# A minibinder interface on a GIY-YIG nuclease family protein

The surface covered by the binder was mostly helical, with a short stretch of strand and some adjoining loops, and it mixed hydrophobic, polar and charged side chains. It belonged to a GIY-YIG nuclease family protein from Alphaproteobacteria.

Target sequence: MTMEKSRRKELVRDFKKREALPGIFAVRCLATGEVWIGPSRNLEAQQNSIWFQLRLGNHRVTAMQAAWNAHGEENLVYEIVERMEDADMTPYLLQSLLKERLAFWRKELSAGLAVG

Starting minibinder, 93 residues: SIEDYLSEEDREELEELLERIEEELEETLEEYGGPPPELFDAGELSPEEMRAMIVFYYAFYFYDTIDYIEDEESALAFLQSMRDFVRYLEENP

Predicted complex (target, then binder):
């Protein structure tokens, strides 16, 4: 393995392991009352990713993109629904907890999914 | 896991697509080091910077989402999203 190839693999590993601010987020359209939720390992980066995709017109959640197109950026708000604040949690436990909390909030809010 | 909801052929394709995405991410990270925060104003990006941002934010999306796939419909939609993204990469070298 060359030094260049080893460095590239380390960069990807670091990208995948970005420092976490894990939790459940929601995107809400103020004009329609529609709500989409999802889990994230980094709640701050999540908004940036979603807003970037929406500005490009390429967000995979077509209902959210349609709401953005019809009502504008100022009518979509990003909210943190729940933060997972336990820094001692293992990655497996965090993943499991996020799945449980997403399912809970999806039912409680009658929300669509903001991912997938 | 997503693999539980895919055929053997689709699992092989998933691995190939993930490998292709990882290769693209490796190259883009080497060039740019990661997305800078000010790049959210898409009107100021060169075509090359725009492509890099697309690579970064779609890779983030795929890596963050794949572990939460819990049914066949979602698994197939996720796989199709990966196909569409790789097609984009091939059409915009």
């Amino acid at each position: 393995m060359t030094m260049e190839k080893s460095r590239r693999k380390e960069l990807v590993r670091d990208f995948k392991k970005r420092e976490a601010l894990p939790g459940i987020f929601a995107v809400r359209c103020l004009a329609t009352g529609e709500v989409w939720i999802g889990p994230s390992r980094n709640l701050e980066a999540q908004q940036n990713s979603i807003w970037f995709q929406l500005r490009l017109g390429n967000h995979r959640v077509t209902a959210m993109q349609a709401a953005w197109n019809a009502h504008g950026e100022e009518n979509l708000v990003y909210e943190i629904v729940e933060r997972m604040e336990d820094a001692d949690m293992t990655p497996y436990l965090l993943q499991s907890l996020l799945k449980e909390r997403l399912a809970f909030w999806r039912k409680e809010l009658s929300a669509g999914l903001a991912v997938g | 896991s997503i693999e539980d909801y895919l055929s053997e052929e689709d699992r092989e394709e998933l691995e190939e697509l993930l490998e292709r995405i990882e290769e693209e991410l490796e190259e883009t990270l080497e060039e740019y080091g990661g997305p800078p925060p000010e790049l959210f104003d898409a009107g100021e990006l060169s075509p090359e910077e725009m492509r890099a941002m697309i690579v970064f934010y779609y890779a983030f999306y795929f890596y963050d989402t794949i572990d939460y796939i819990e049914d066949e419909e979602s698994a197939l939609a996720f796989l199709q999203s990966m196909r569409d993204f790789v097609r984009y990469l091939e059409e915009n070298p």

Each variant was compared with the baseline, meaning the best design up to that point. All structures and effects described here came from computation, and none was measured in the laboratory.

## Helix 2 and the loop before it

The binder mutation Tyr58Glu was predicted to be beneficial and was carried forward. The starting design had no reliably modelled position on the target, so the tyrosine's contacts were unknown. Glu58, on helix 2, formed a salt bridge with target Arg60, and this pairing of opposite charges may have helped settle the binder in place.

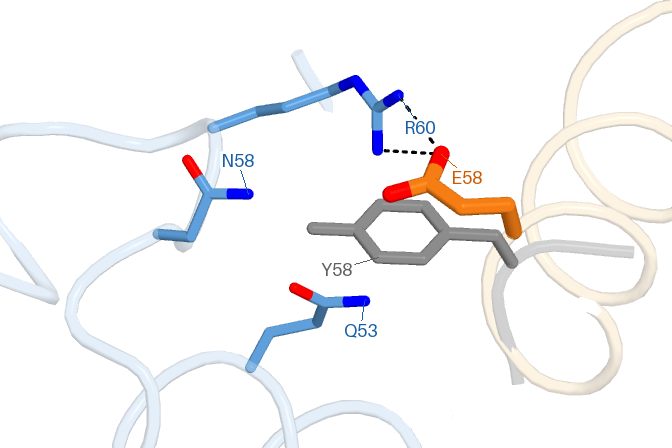
Tyr58Glu, with the old side chain in gray, the new one in orange, and target Gln53, Asn58 and Arg60 in blue. Here and below, any dashes link polar atoms that lie close in one sampled model; the text follows the consensus of the predictions, so the two can differ.

Ala42Leu was computed to be favorable and joined the baseline. The loop alanine had made no consistent contact, whereas leucine lay against target Phe52, Arg55 and Leu56, probably covering nonpolar surface that a methyl group could not reach. Among other changes, binder Asp64 gained a salt bridge with target Arg41, while binder Glu26 lost one with target Lys9.

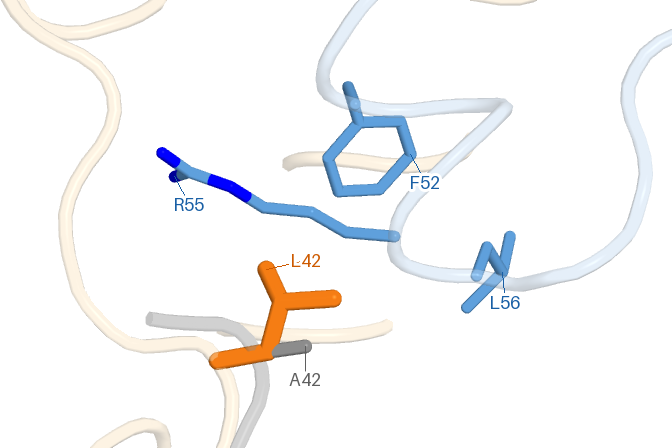
Ala42Leu beside target Phe52, Arg55 and Leu56.

## Around target Phe15 and Phe52

On helix 1, Leu29Ala was predicted to be deleterious. Leucine had rested on target Leu11, Val12 and Phe15, and alanine kept no lasting contact. Binder Pro35 and Phe60 picked up contacts with target Phe15, but apparently could not replace the leucine on this hydrophobic patch.

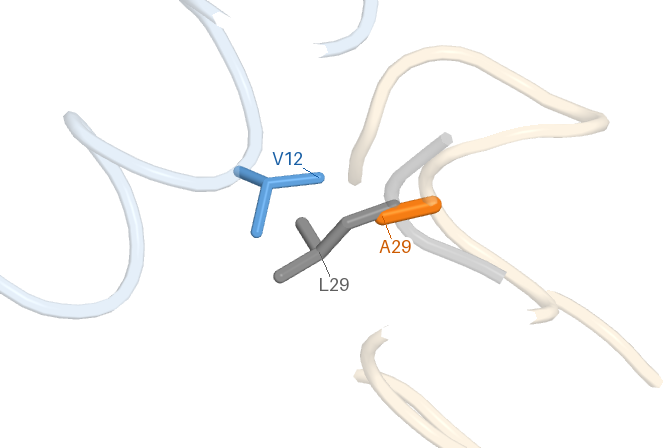
Leu29Ala near target Val12, with the old binder superimposed on the new pose.

The loop mutation Leu39Ile was predicted to be neutral and was not kept. Leucine had touched target Asn48, Trp51, Phe52 and Arg55. Isoleucine packed only against Phe52, though its backbone hydrogen-bonded to Arg55, suggesting that the loop had more than one acceptable fit.

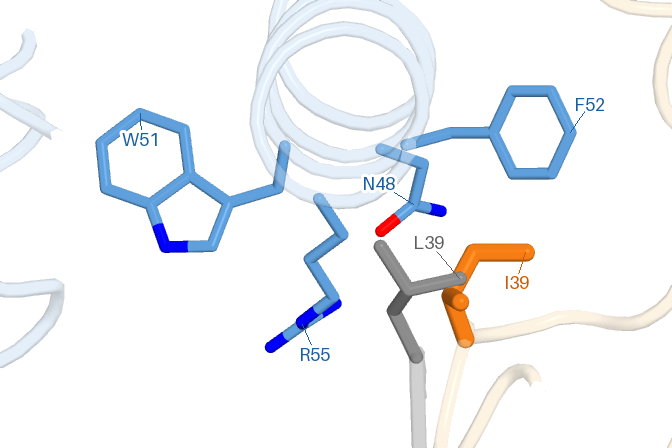
Leu39Ile with target Asn48, Trp51, Phe52 and Arg55.

For Ile54Trp, on helix 2, the computed effect was negligible, and the baseline stood. Tryptophan retained the contacts with target Phe52 and Leu56 and extended to Gln53 and Asn58. Both added partners were polar, so the larger ring may have gained little hydrophobic burial.

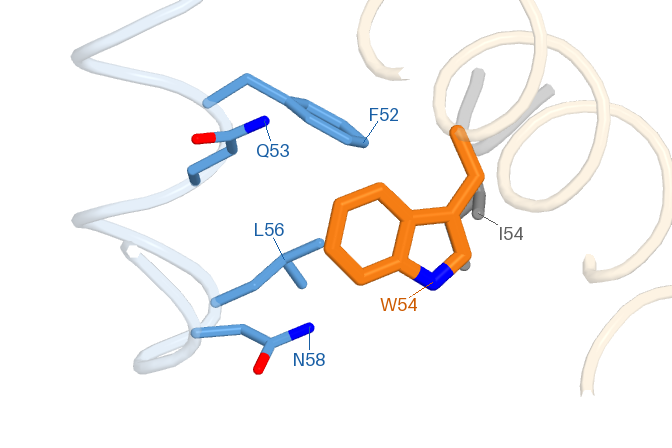
Ile54Trp with target Phe52, Gln53, Leu56 and Asn58.

Tyr57Ser, one turn along the same helix, was computed to be strongly unfavorable. Tyrosine had spanned target Asn48, Ser49 and Phe52. Serine kept only Phe52 and added a hydrogen bond to target Gln53, while salt bridges to target Arg7 and Arg41 disappeared elsewhere. A small polar group seemed a poor substitute for the broad face of a ring.

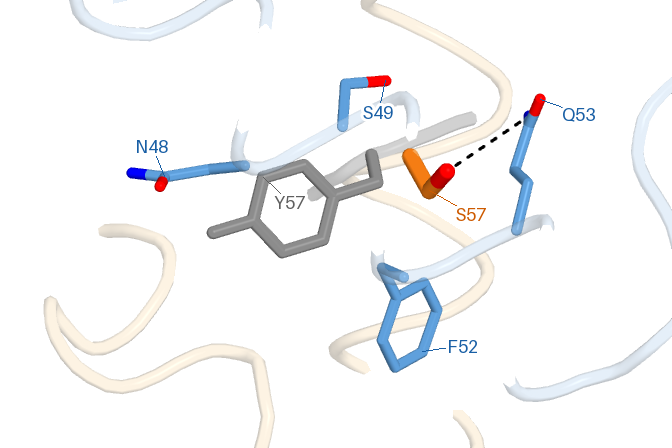
Tyr57Ser with target Asn48, Ser49, Phe52 and Gln53.

## Helix 1 opposite target Val12 and Lys16

The prediction for Glu22Phe was deleterious. Glutamate had lain against target Val12 and formed a salt bridge with Lys16, whereas phenylalanine contacted target Arg8, Leu11 and Val12. The binder shifted, gaining polar contacts elsewhere but losing others, including that of its Leu25 with target Phe15. The bulky ring may have found room at its neighbors' expense.

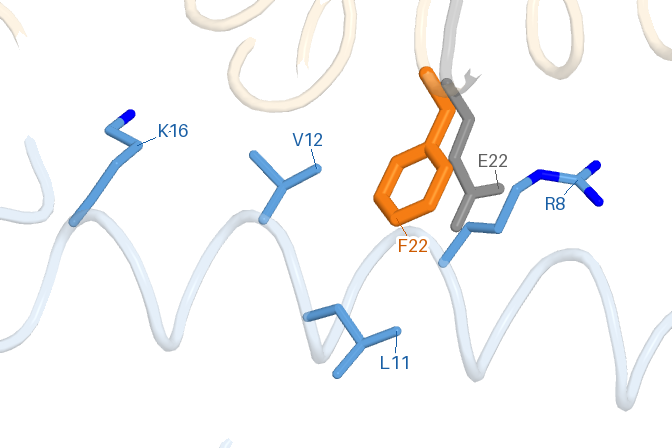
Glu22Phe with target Arg8, Leu11, Val12 and Lys16.

At the same position, Glu22Gln was predicted to be neutral, and glutamate stayed. Glutamine, similar in size but uncharged, preserved the contact with target Val12 without the salt bridge to Lys16. That bridge therefore appeared dispensable, which pointed to size or shape as the trouble with phenylalanine.

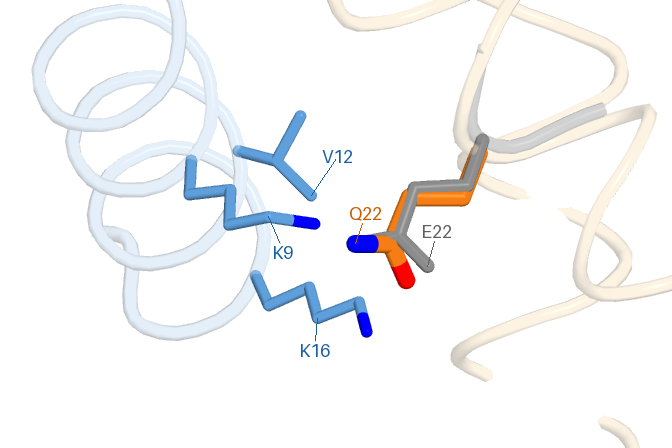
Glu22Gln with target Lys9, Val12 and Lys16.

## Around target Arg41, Val12 and Asn48

Asp64Glu, on helix 2, was computed to be strongly favorable and entered the baseline. Aspartate had formed a salt bridge with target Arg41 and a hydrogen bond to it through the binder's backbone. Glutamate kept the bridge, packed against the arginine and hydrogen-bonded to the arginine's backbone. Since the charge was unchanged, the gain probably came from the reach of an extra methylene group.

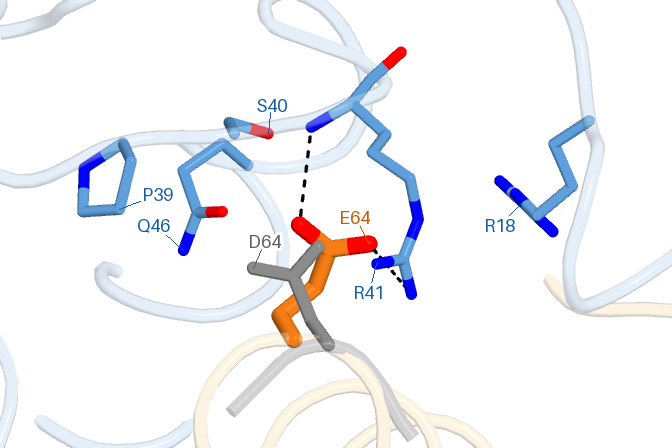
Asp64Glu with target Arg18, Pro39, Ser40, Arg41 and Gln46.

Leu25Val was predicted to be deleterious. On helix 1, leucine had reached both target Val12 and Phe15, but valine reached only Phe15, and the binder's loop lost contacts with target Asn48, Trp51 and Phe52. Valine's shorter reach and lower helix propensity could both have contributed.

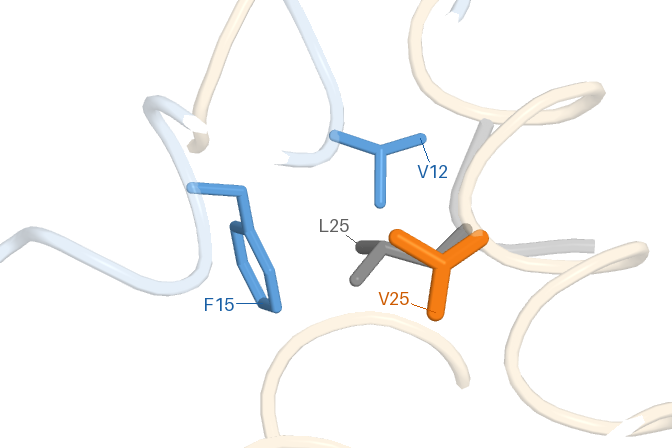
Leu25Val beside target Val12 and Phe15.

In the loop, Glu38Thr was computed to be unfavorable. Both residues merely grazed target Asn48, so their own contacts did not explain the result. The effect may have been indirect, as binder Pro37 lost its hydrogen bond to target Asn48 and binder Leu39 came away from target Phe52 and Arg55.

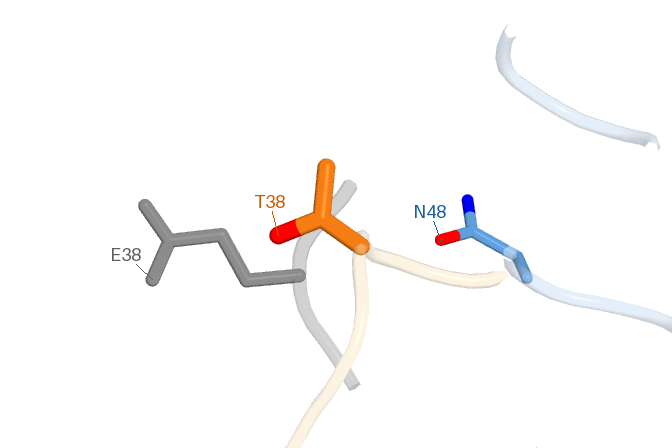
Glu38Thr near target Asn48.

A strongly deleterious effect was predicted for Glu64His. Histidine only brushed target Lys16 and Arg41, giving up the glutamate's salt bridge, hydrogen bond and packing. Together with the aspartate comparison, this suggested that the site called for both negative charge and sufficient length.

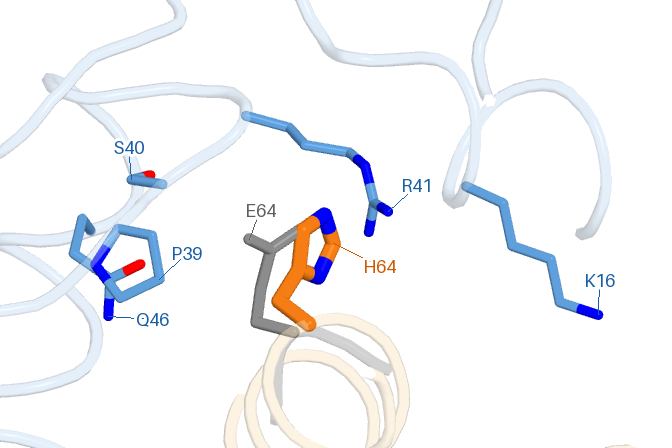
Glu64His with target Lys16, Pro39, Ser40, Arg41 and Gln46.

## Aromatic residues of the loop and helix 2

Phe40Trp was predicted to be neutral and was not retained. At this loop position either ring made only glancing contact with target Arg55, so the added bulk presumably had little to act on.

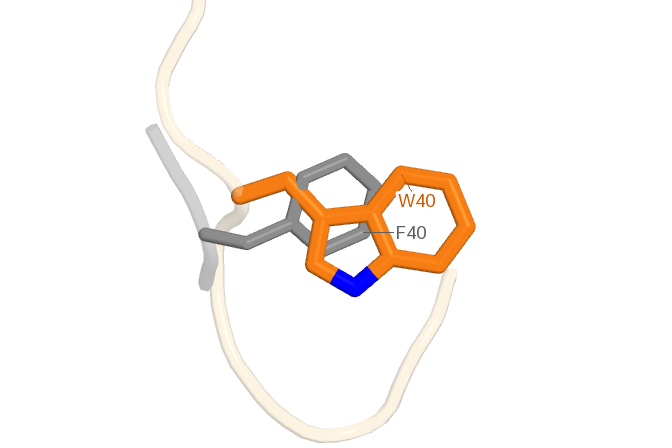
Phe40Trp, with no target residue close enough to be drawn.

The computed effect of Phe60Tyr was unfavorable. Phenylalanine, on helix 2, had nestled among target Phe15, Ala45, Gln46 and Ser49. Tyrosine hydrogen-bonded to target Ser40 and Gln46 but lost Phe15 and Ala45. Satisfying the hydroxyl group may have drawn the ring away from its nonpolar partners.

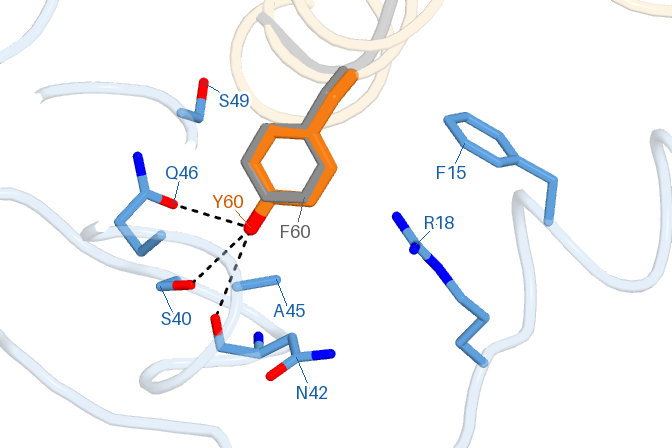
Phe60Tyr with target Phe15, Arg18, Ser40, Asn42, Ala45, Gln46 and Ser49.

With Phe56Trp, also on helix 2, the prediction was essentially unchanged, and phenylalanine stayed. Packing against target Phe15 dwindled to a light touch, and binder Met50 lost contact with target Leu56. Neither interaction appeared decisive.

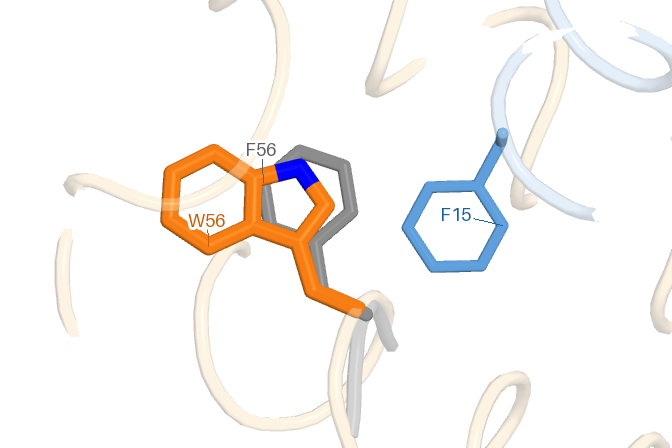
Phe56Trp beside target Phe15.

## The loop beside target Asn48

Pro37His was predicted to be neutral, leaving the baseline as it was. Both residues hydrogen-bonded to target Asn48 through their backbone, which likely explained why the side chain mattered little.

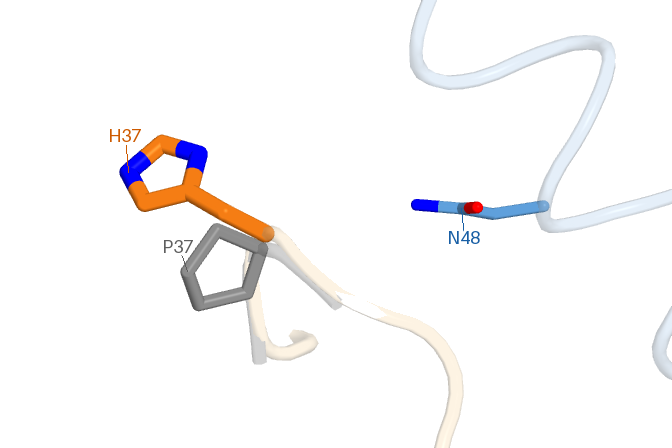
Pro37His near target Asn48.

Leu39Ile, now made in the baseline containing Glu64, was again predicted to be neutral and was not adopted. Leucine had contacted target Trp51, Phe52 and Arg55, while isoleucine lay against Gln47, Asn48 and Trp51. The loop seemed able to exchange partners at little cost.

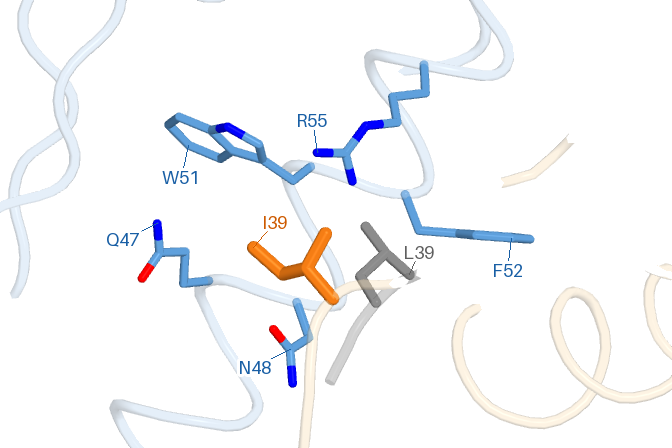
Leu39Ile with target Gln47, Asn48, Trp51, Phe52 and Arg55.

## The interface as a whole

The best design combined Tyr58Glu, Ala42Leu and Asp64Glu. It was computed to be far more favorable than the start, and its interface was modelled with confidence.

Final sequence: SIEDYLSEEDREELEELLERIEEELEETLEEYGGPPPELFDLGELSPEEMRAMIVFYEAFYFYETIDYIEDEESALAFLQSMRDFVRYLEENP

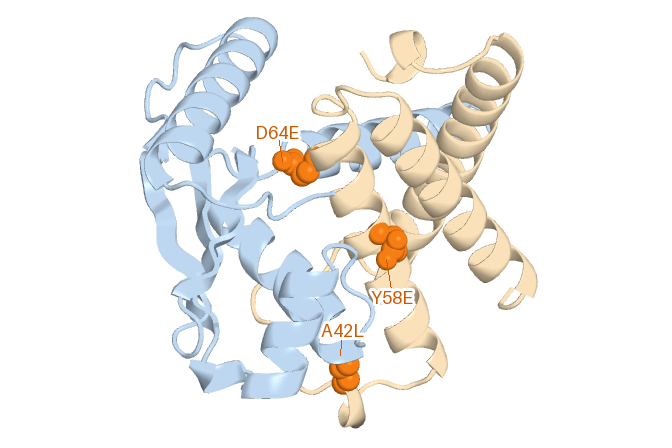
The final complex, with the target in pale blue, the binder in pale orange and the side chains that differ from the start as orange spheres.

The predictions favored a binder that covered two hydrophobic patches and paired acidic residues with two arginines. Around target Val12 and Phe15, they preferred leucines at binder positions 25 and 29 and phenylalanine at 60. Around target Phe52, they preferred leucine at binder position 42 and the large ring of tyrosine at 57. Glutamate suited binder position 58, opposite target Arg60, and position 64, where it reached both the side chain and the backbone of target Arg41.

The predictions argued against shrinking binder Leu25, Leu29 or Tyr57, trading packing for hydrogen bonds at binder positions 57 and 60, or placing phenylalanine at 22, threonine at 38 or histidine at 64. Tryptophan at binder position 40, 54 or 56 was tolerated, but the extra bulk brought no predicted benefit.